# Tuning a nanobody against a Rhodococcus DUF3263 protein

Our target is a DUF3263 domain-containing protein from Rhodococcus: MMNDSIIEDARILEYARRWLPYGGGNSGDLLVEFGMTPACYVARLGKILDGLAARHLEPHVRTQLREFVTNHAHRAR

Here is our starting nanobody, numbered sequentially along its chain: EVQLVESGGGLVQPGGSLRLSCAASGFTITDYIMAWYRQAPGKGRELVAGIVSGDLAFYADSVKGRFTISRDNAKNTLYLQMNSLRPEDTAVYYCAAFLLPGRPGGRNEKYWGQGTLVTVSS

This is the structural model for those sequences.
Amino acid sequence: MMNDSIIEDARILEYARRWLPYGGGNSGDLLVEFGMTPACYVARLGKILDGLAARHLEPHVRTQLREFVTNHAHRAR
Amino acid sequence: EVQLVESGGGLVQPGGSLRLSCAASGFTITDYIMAWYRQAPGKGRELVAGIVSGDLAFYADSVKGRFTISRDNAKNTLYLQMNSLRPEDTAVYYCAAFLLPGRPGGRNEKYWGQGTLVTVSS
């Protein structure tokens, strides 16, 4: 099987970018689409923002997503 | 029924250019992350470039500034413009499709083409 963690990162990032204006995603979506809890999702998104899949993001979008991650890290438990 | 067909590979001198095409049928490329991978002899398959909805693209460091991924949604076709080619770009190039979240179909649905050979040699 081809190792494709960058593609999964891009899928997660596209979801996050789409739902950011609506307060982020929901736990049902995260479980069904990615097999993740909200806490795992927020932690993973933080790592993705430093990686290859996020390199093309406009600076203001990247900043908004980092703020989302920071604001939700303690609440996503 | 689902097909990804690559074309445009060939032999080119260092510093040259090639444009790869990937015609998709059986699905609509805008429902997928479309990507180019390559596999050099004796190596694993590696990501070269990807393109997401809204025409956002990302690239491996080794090709950034030299390669451009694009797509023509009306033709359901993905492209890779390869400029300033180097011998280390020699590989079989594969087109791939990975279903976006929230789309109908299998959640881990992915498709691969059969590849097109690019040889960069003096």

Every structure and every change in binding we discuss comes from prediction, with nothing measured.

## 1. Phenylalanine 58 to tyrosine

We begin in the binder's CDR2, swapping phenylalanine 58 to tyrosine, and get a predicted loss. Phe58 rests against the target's helical Ile6 and Ala10. With tyrosine, the complex cannot be modelled reliably, so we can only infer that a hydroxyl is unwelcome on this nonpolar patch. The starting nanobody remains our parent sequence, the one we build on.

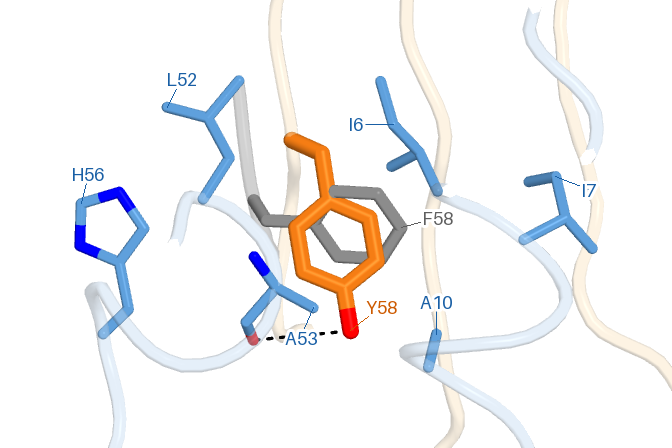
Phenylalanine 58 (gray) to tyrosine (orange), with target residues including Ile6 and Ala10 in blue. Here and below, any dashes link polar atoms that lie close in one sampled model; the discussion ignores those that don't recur across predictions.

## 2. Serine 53 to methionine

Swapping serine 53 to methionine, also in CDR2, leaves predicted binding about level. Serine hydrogen-bonds to target Glu14, whereas methionine only grazes Glu14 and Arg17. Perhaps that bond is worth little, or the light contacts compensate. We keep serine.

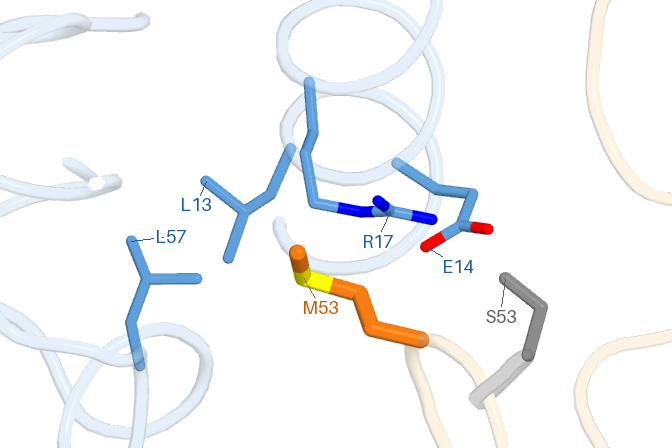
Serine 53 to methionine near target Glu14 and Arg17, with the old binder overlaid on the new pose.

## 3. Glutamate 109 to isoleucine

In CDR3 we change glutamate 109 to isoleucine, and the predicted effect is neutral. Neither residue engages the target consistently. Binder Leu56 loses its contact with target His56 at no apparent cost, and the parent sequence stands.

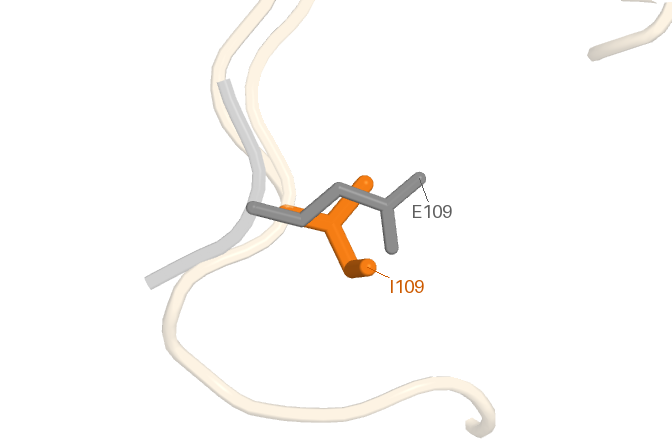
Glutamate 109 to isoleucine, with no target residue near enough to draw.

## 4. Leucine 100 to threonine

Now take leucine 100 to threonine in CDR3: a large predicted loss. Leucine lies against target Glu14, while the threonine design has no dependable placement. Glutamate has nonpolar carbons beneath its charged tip, and a short, polar side chain may cover them poorly.

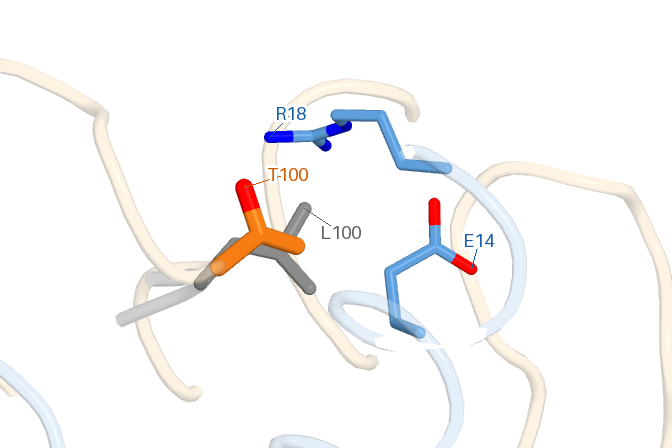
Leucine 100 to threonine beside target Glu14 and Arg18.

## 5. Arginine 107 to tyrosine

What about arginine 107 to tyrosine? Predicted binding is essentially unchanged. This CDR3 arginine only brushes the target's Arg11 and Val32, and tyrosine finds no lasting partner, so little seems to be at stake. Arginine stays.

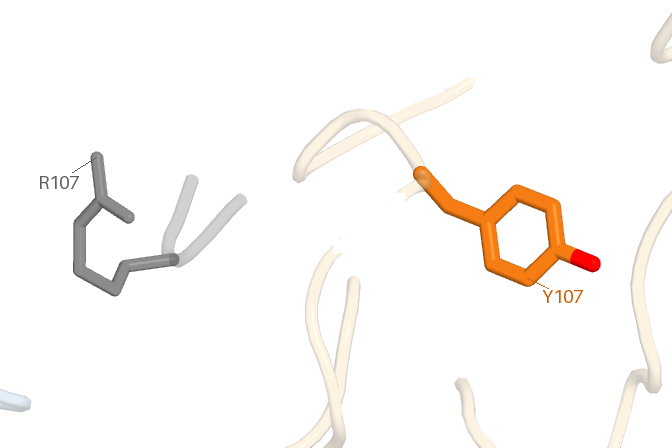
Arginine 107 to tyrosine, with the old binder overlaid on the new pose and no target residue close enough to show.

## 6. Alanine 57 to isoleucine

Back in CDR2, alanine 57 to isoleucine gives a predicted gain. Both residues merely skim target His56, so the local contact doesn't explain it. Elsewhere, binder Leu56 shifts from target His56 to Leu13, binder Asp55 gains a salt bridge to target Arg17, and binder Arg107 hydrogen-bonds to the backbone of target Val32. The branched side chain may help by reseating its loop. This design becomes the parent sequence.

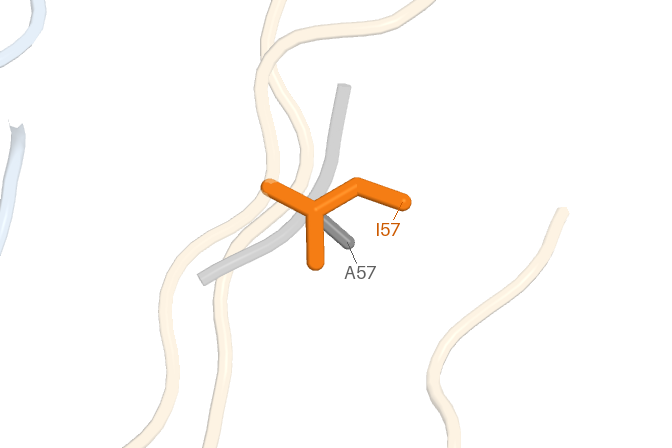
Alanine 57 to isoleucine, with no target residue within drawing range.

## 7. Phenylalanine 58 to histidine

For phenylalanine 58 to histidine, the predicted effect is strongly negative. In the parent sequence, the phenyl ring meets the target's Ile6, Ala10 and Ala53. Histidine yields no trustworthy structure, but its smaller, more polar ring plausibly suits these hydrocarbon neighbors poorly.

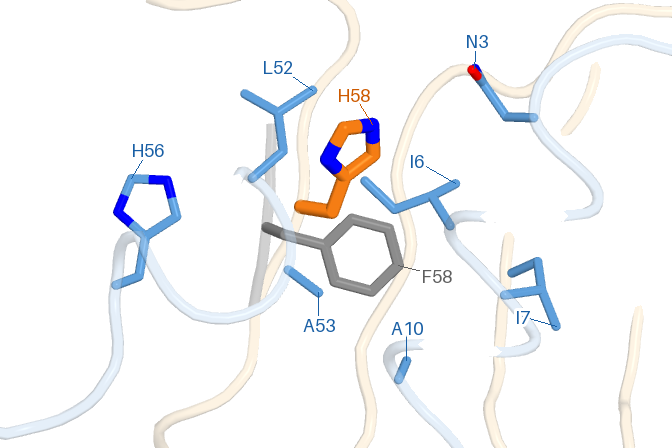
Phenylalanine 58 to histidine among target residues including Ile6, Ala10 and Ala53.

## 8. Leucine 56 to isoleucine

We swap leucine 56 to isoleucine in CDR2, and the predicted effect is positive. Both touch the target's Leu13 and Arg17, but isoleucine trades the target's loop residue Leu57 for helical Glu14. Size and hydrophobicity hardly change, which suggests that branching nearer the backbone fits this helix better. We carry Ile56 forward alongside Ile57.

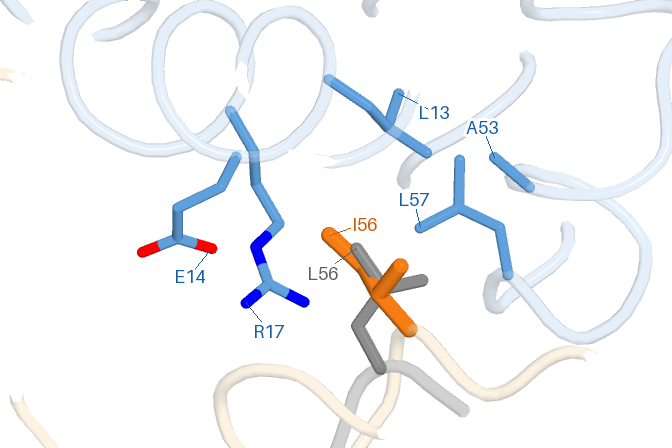
Leucine 56 to isoleucine with target Leu13, Glu14, Arg17 and Leu57.

## 9. Phenylalanine 58 to leucine

Phenylalanine 58 to leucine brings a large predicted loss. Phenylalanine now spans the target's Ile6, Ala10, Leu52 and Ala53, and leucine holds only the two alanines. New packing between binder Ile57 and target His56 doesn't make up the difference. Apparently hydrophobicity alone is insufficient, and the ring's breadth matters.

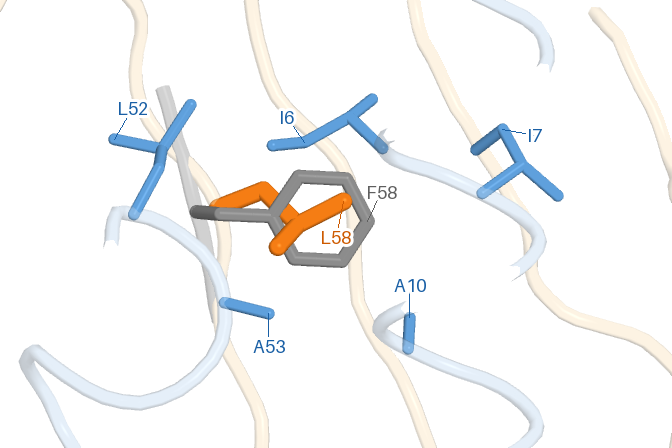
Phenylalanine 58 to leucine facing target Ile6, Ala10, Leu52 and Ala53.

## 10. Leucine 100 to valine

With leucine 100 to valine, we see a predicted loss. Both sit against target Glu14, so no missing partner accounts for it. Valine resembles threonine in shape but is nonpolar and costs less, hinting that both reach and hydrophobicity count here.

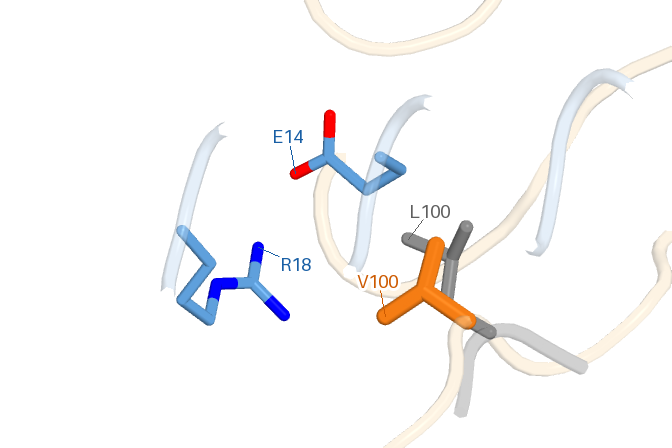
Leucine 100 to valine next to target Glu14 and Arg18.

## 11. Glycine 102 to serine

Further along CDR3, glycine 102 to serine has a negative predicted effect. Glycine's backbone hydrogen-bonds to target Glu33; serine bonds to target Arg18 instead. Binder Pro101 also loses target Tyr15, although binder Arg103 is relieved of its like-charge encounter with Arg18. Glycine's flexibility may allow a loop shape worth more than the new bond.

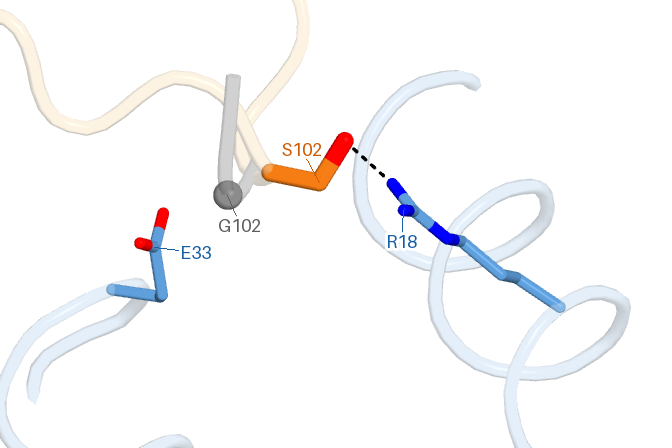
Glycine 102 to serine with target Arg18 and Glu33.

## 12. Isoleucine 57 to threonine

Changing isoleucine 57 to threonine produces a predicted loss. In the current parent sequence, the Ile57 backbone hydrogen-bonds to target His56. Threonine makes only glancing contact there, and binder Ile56 loses target Glu14. Since threonine is branched too, isoleucine's bulk or hydrophobicity probably helps position the loop.

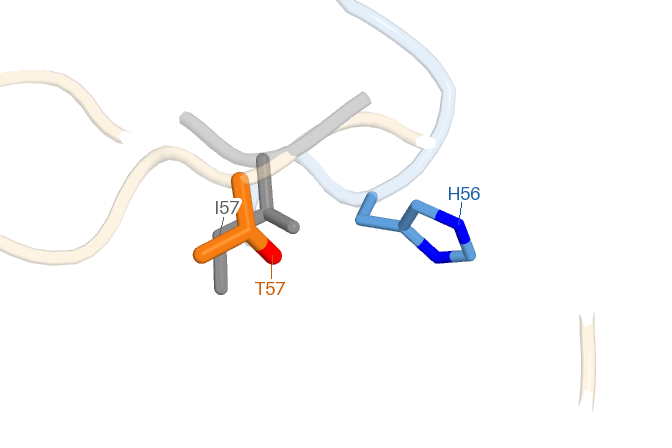
Isoleucine 57 to threonine beside target His56.

## 13. Phenylalanine 58 to alanine

Next comes phenylalanine 58 to alanine, and the predicted loss is large. This design's placement is too uncertain to read contacts from. Presumably a lone methyl group cannot bridge the target's Ile6, Ala10, Leu52 and Ala53 as the ring does.

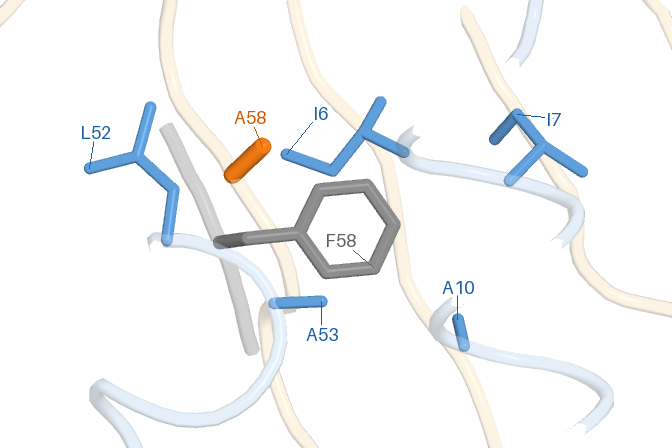
Phenylalanine 58 to alanine near target Ile6, Ala10, Leu52 and Ala53.

## 14. Leucine 99 to aspartate

Suppose we swap leucine 99 to aspartate in CDR3. The predicted effect is negative. The backbone hydrogen bond to target Arg11 survives, and aspartate adds a salt bridge to the same residue, so the contacts alone would mislead us. One possibility is that stripping water from the carboxylate costs more than the pairing returns.

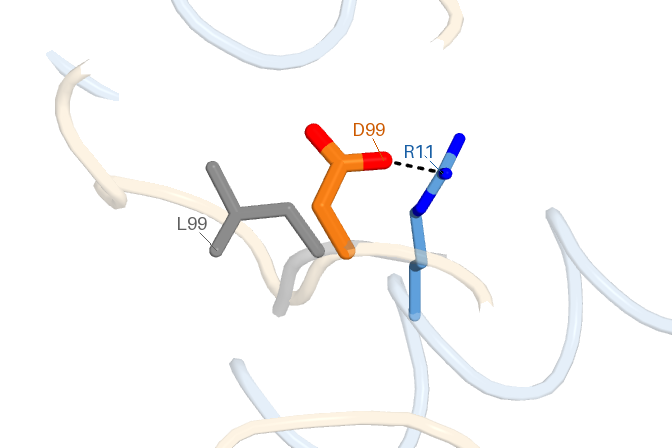
Leucine 99 to aspartate alongside target Arg11.

## 15. Isoleucine 56 to tyrosine

Isoleucine 56 to tyrosine comes out as a predicted loss. On the target, tyrosine keeps Leu13, reaches Leu57 and hydrogen-bonds to the Ala53 backbone, but gives up Glu14 and Arg17. Nearby, binder Phe58 exchanges target Ala53 for His56, which binder Tyr59 stops touching. The larger ring may disturb CDR2's fit, so we retain isoleucine.

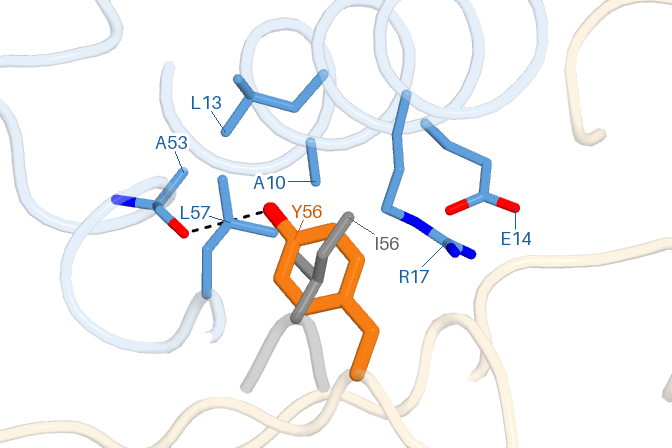
Isoleucine 56 to tyrosine with target Leu13, Glu14, Arg17, Ala53 and Leu57.

## 16. Isoleucine 33 to leucine

Over in CDR1, isoleucine 33 to leucine yields a predicted gain. Isoleucine contacts the target's Ile7, Ala10 and Arg11, while leucine keeps only Ile7. The benefit may lie elsewhere: binder Leu47 now meets Ile7, and binder Asp55 settles against target Leu57 with a hydrogen bond between their backbones, although binder Tyr59 loses target His56. Leu33 joins the parent sequence.

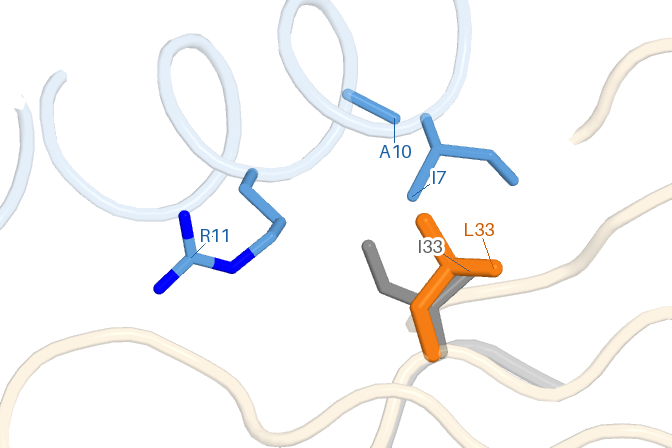
Isoleucine 33 to leucine facing target Ile7, Ala10 and Arg11.

## 17. Leucine 100 to tryptophan

When we swap leucine 100 to tryptophan, the predicted effect is strongly negative. Leucine leans on target Glu14, and no convincing complex emerges with tryptophan. Its double ring may be too bulky. Together with threonine and valine, this suggests a narrow size preference, and we keep leucine.

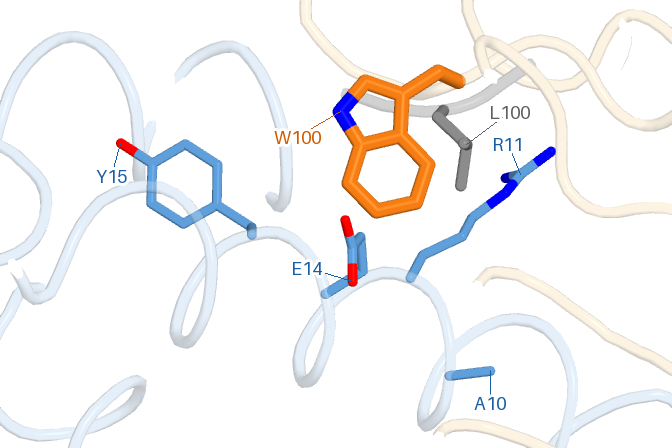
Leucine 100 to tryptophan near target Ala10, Arg11, Glu14 and Tyr15.

## What this target wants from a binder

Our best design combines alanine 57 to isoleucine, leucine 56 to isoleucine and isoleucine 33 to leucine, for a large predicted gain over the start and a confidently modelled interface.

Here is its sequence: EVQLVESGGGLVQPGGSLRLSCAASGFTITDYLMAWYRQAPGKGRELVAGIVSGDIIFYADSVKGRFTISRDNAKNTLYLQMNSLRPEDTAVYYCAAFLLPGRPGGRNEKYWGQGTLVTVSS

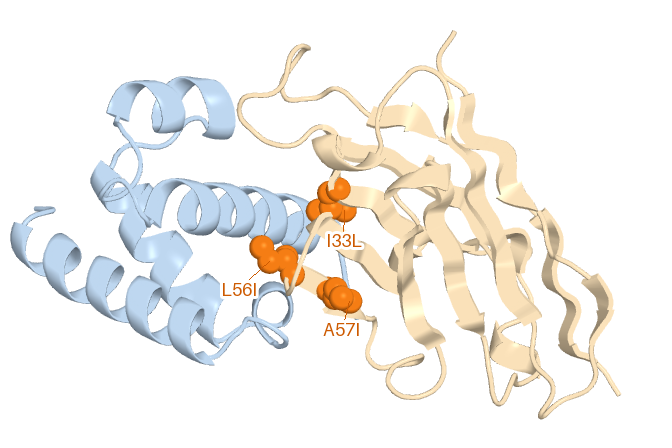
The whole final complex, with the target pale blue, the binder pale orange and the changed side chains as orange spheres.

In the binder's CDR2, the predictions favor a broad, nonpolar ring at position 58, covering the target's Ile6, Ala10, Leu52 and Ala53. They favor isoleucine at 56, against target Leu13 and Glu14. Isoleucine at 57 and leucine at CDR1 position 33 seem to help indirectly, with binder Asp55 gaining bonds to target Arg17 and Leu57.

In CDR3, they favor keeping Leu100 against target Glu14, along with Leu99 and Gly102, whose backbones bond to target Arg11 and Glu33. Binder Pro101, never swapped, nestles among the target's Arg11, Tyr15, Glu33 and Phe34. Binder positions 53, 107 and 109 each tolerate the one swap tried.

The predictions argue against smaller or more polar residues at 58, shorter or much bulkier ones at 100, tyrosine at 56 and threonine at 57. They also caution against chasing a single polar bond: the swaps that add one at 56, 99 and 102 all end in predicted losses.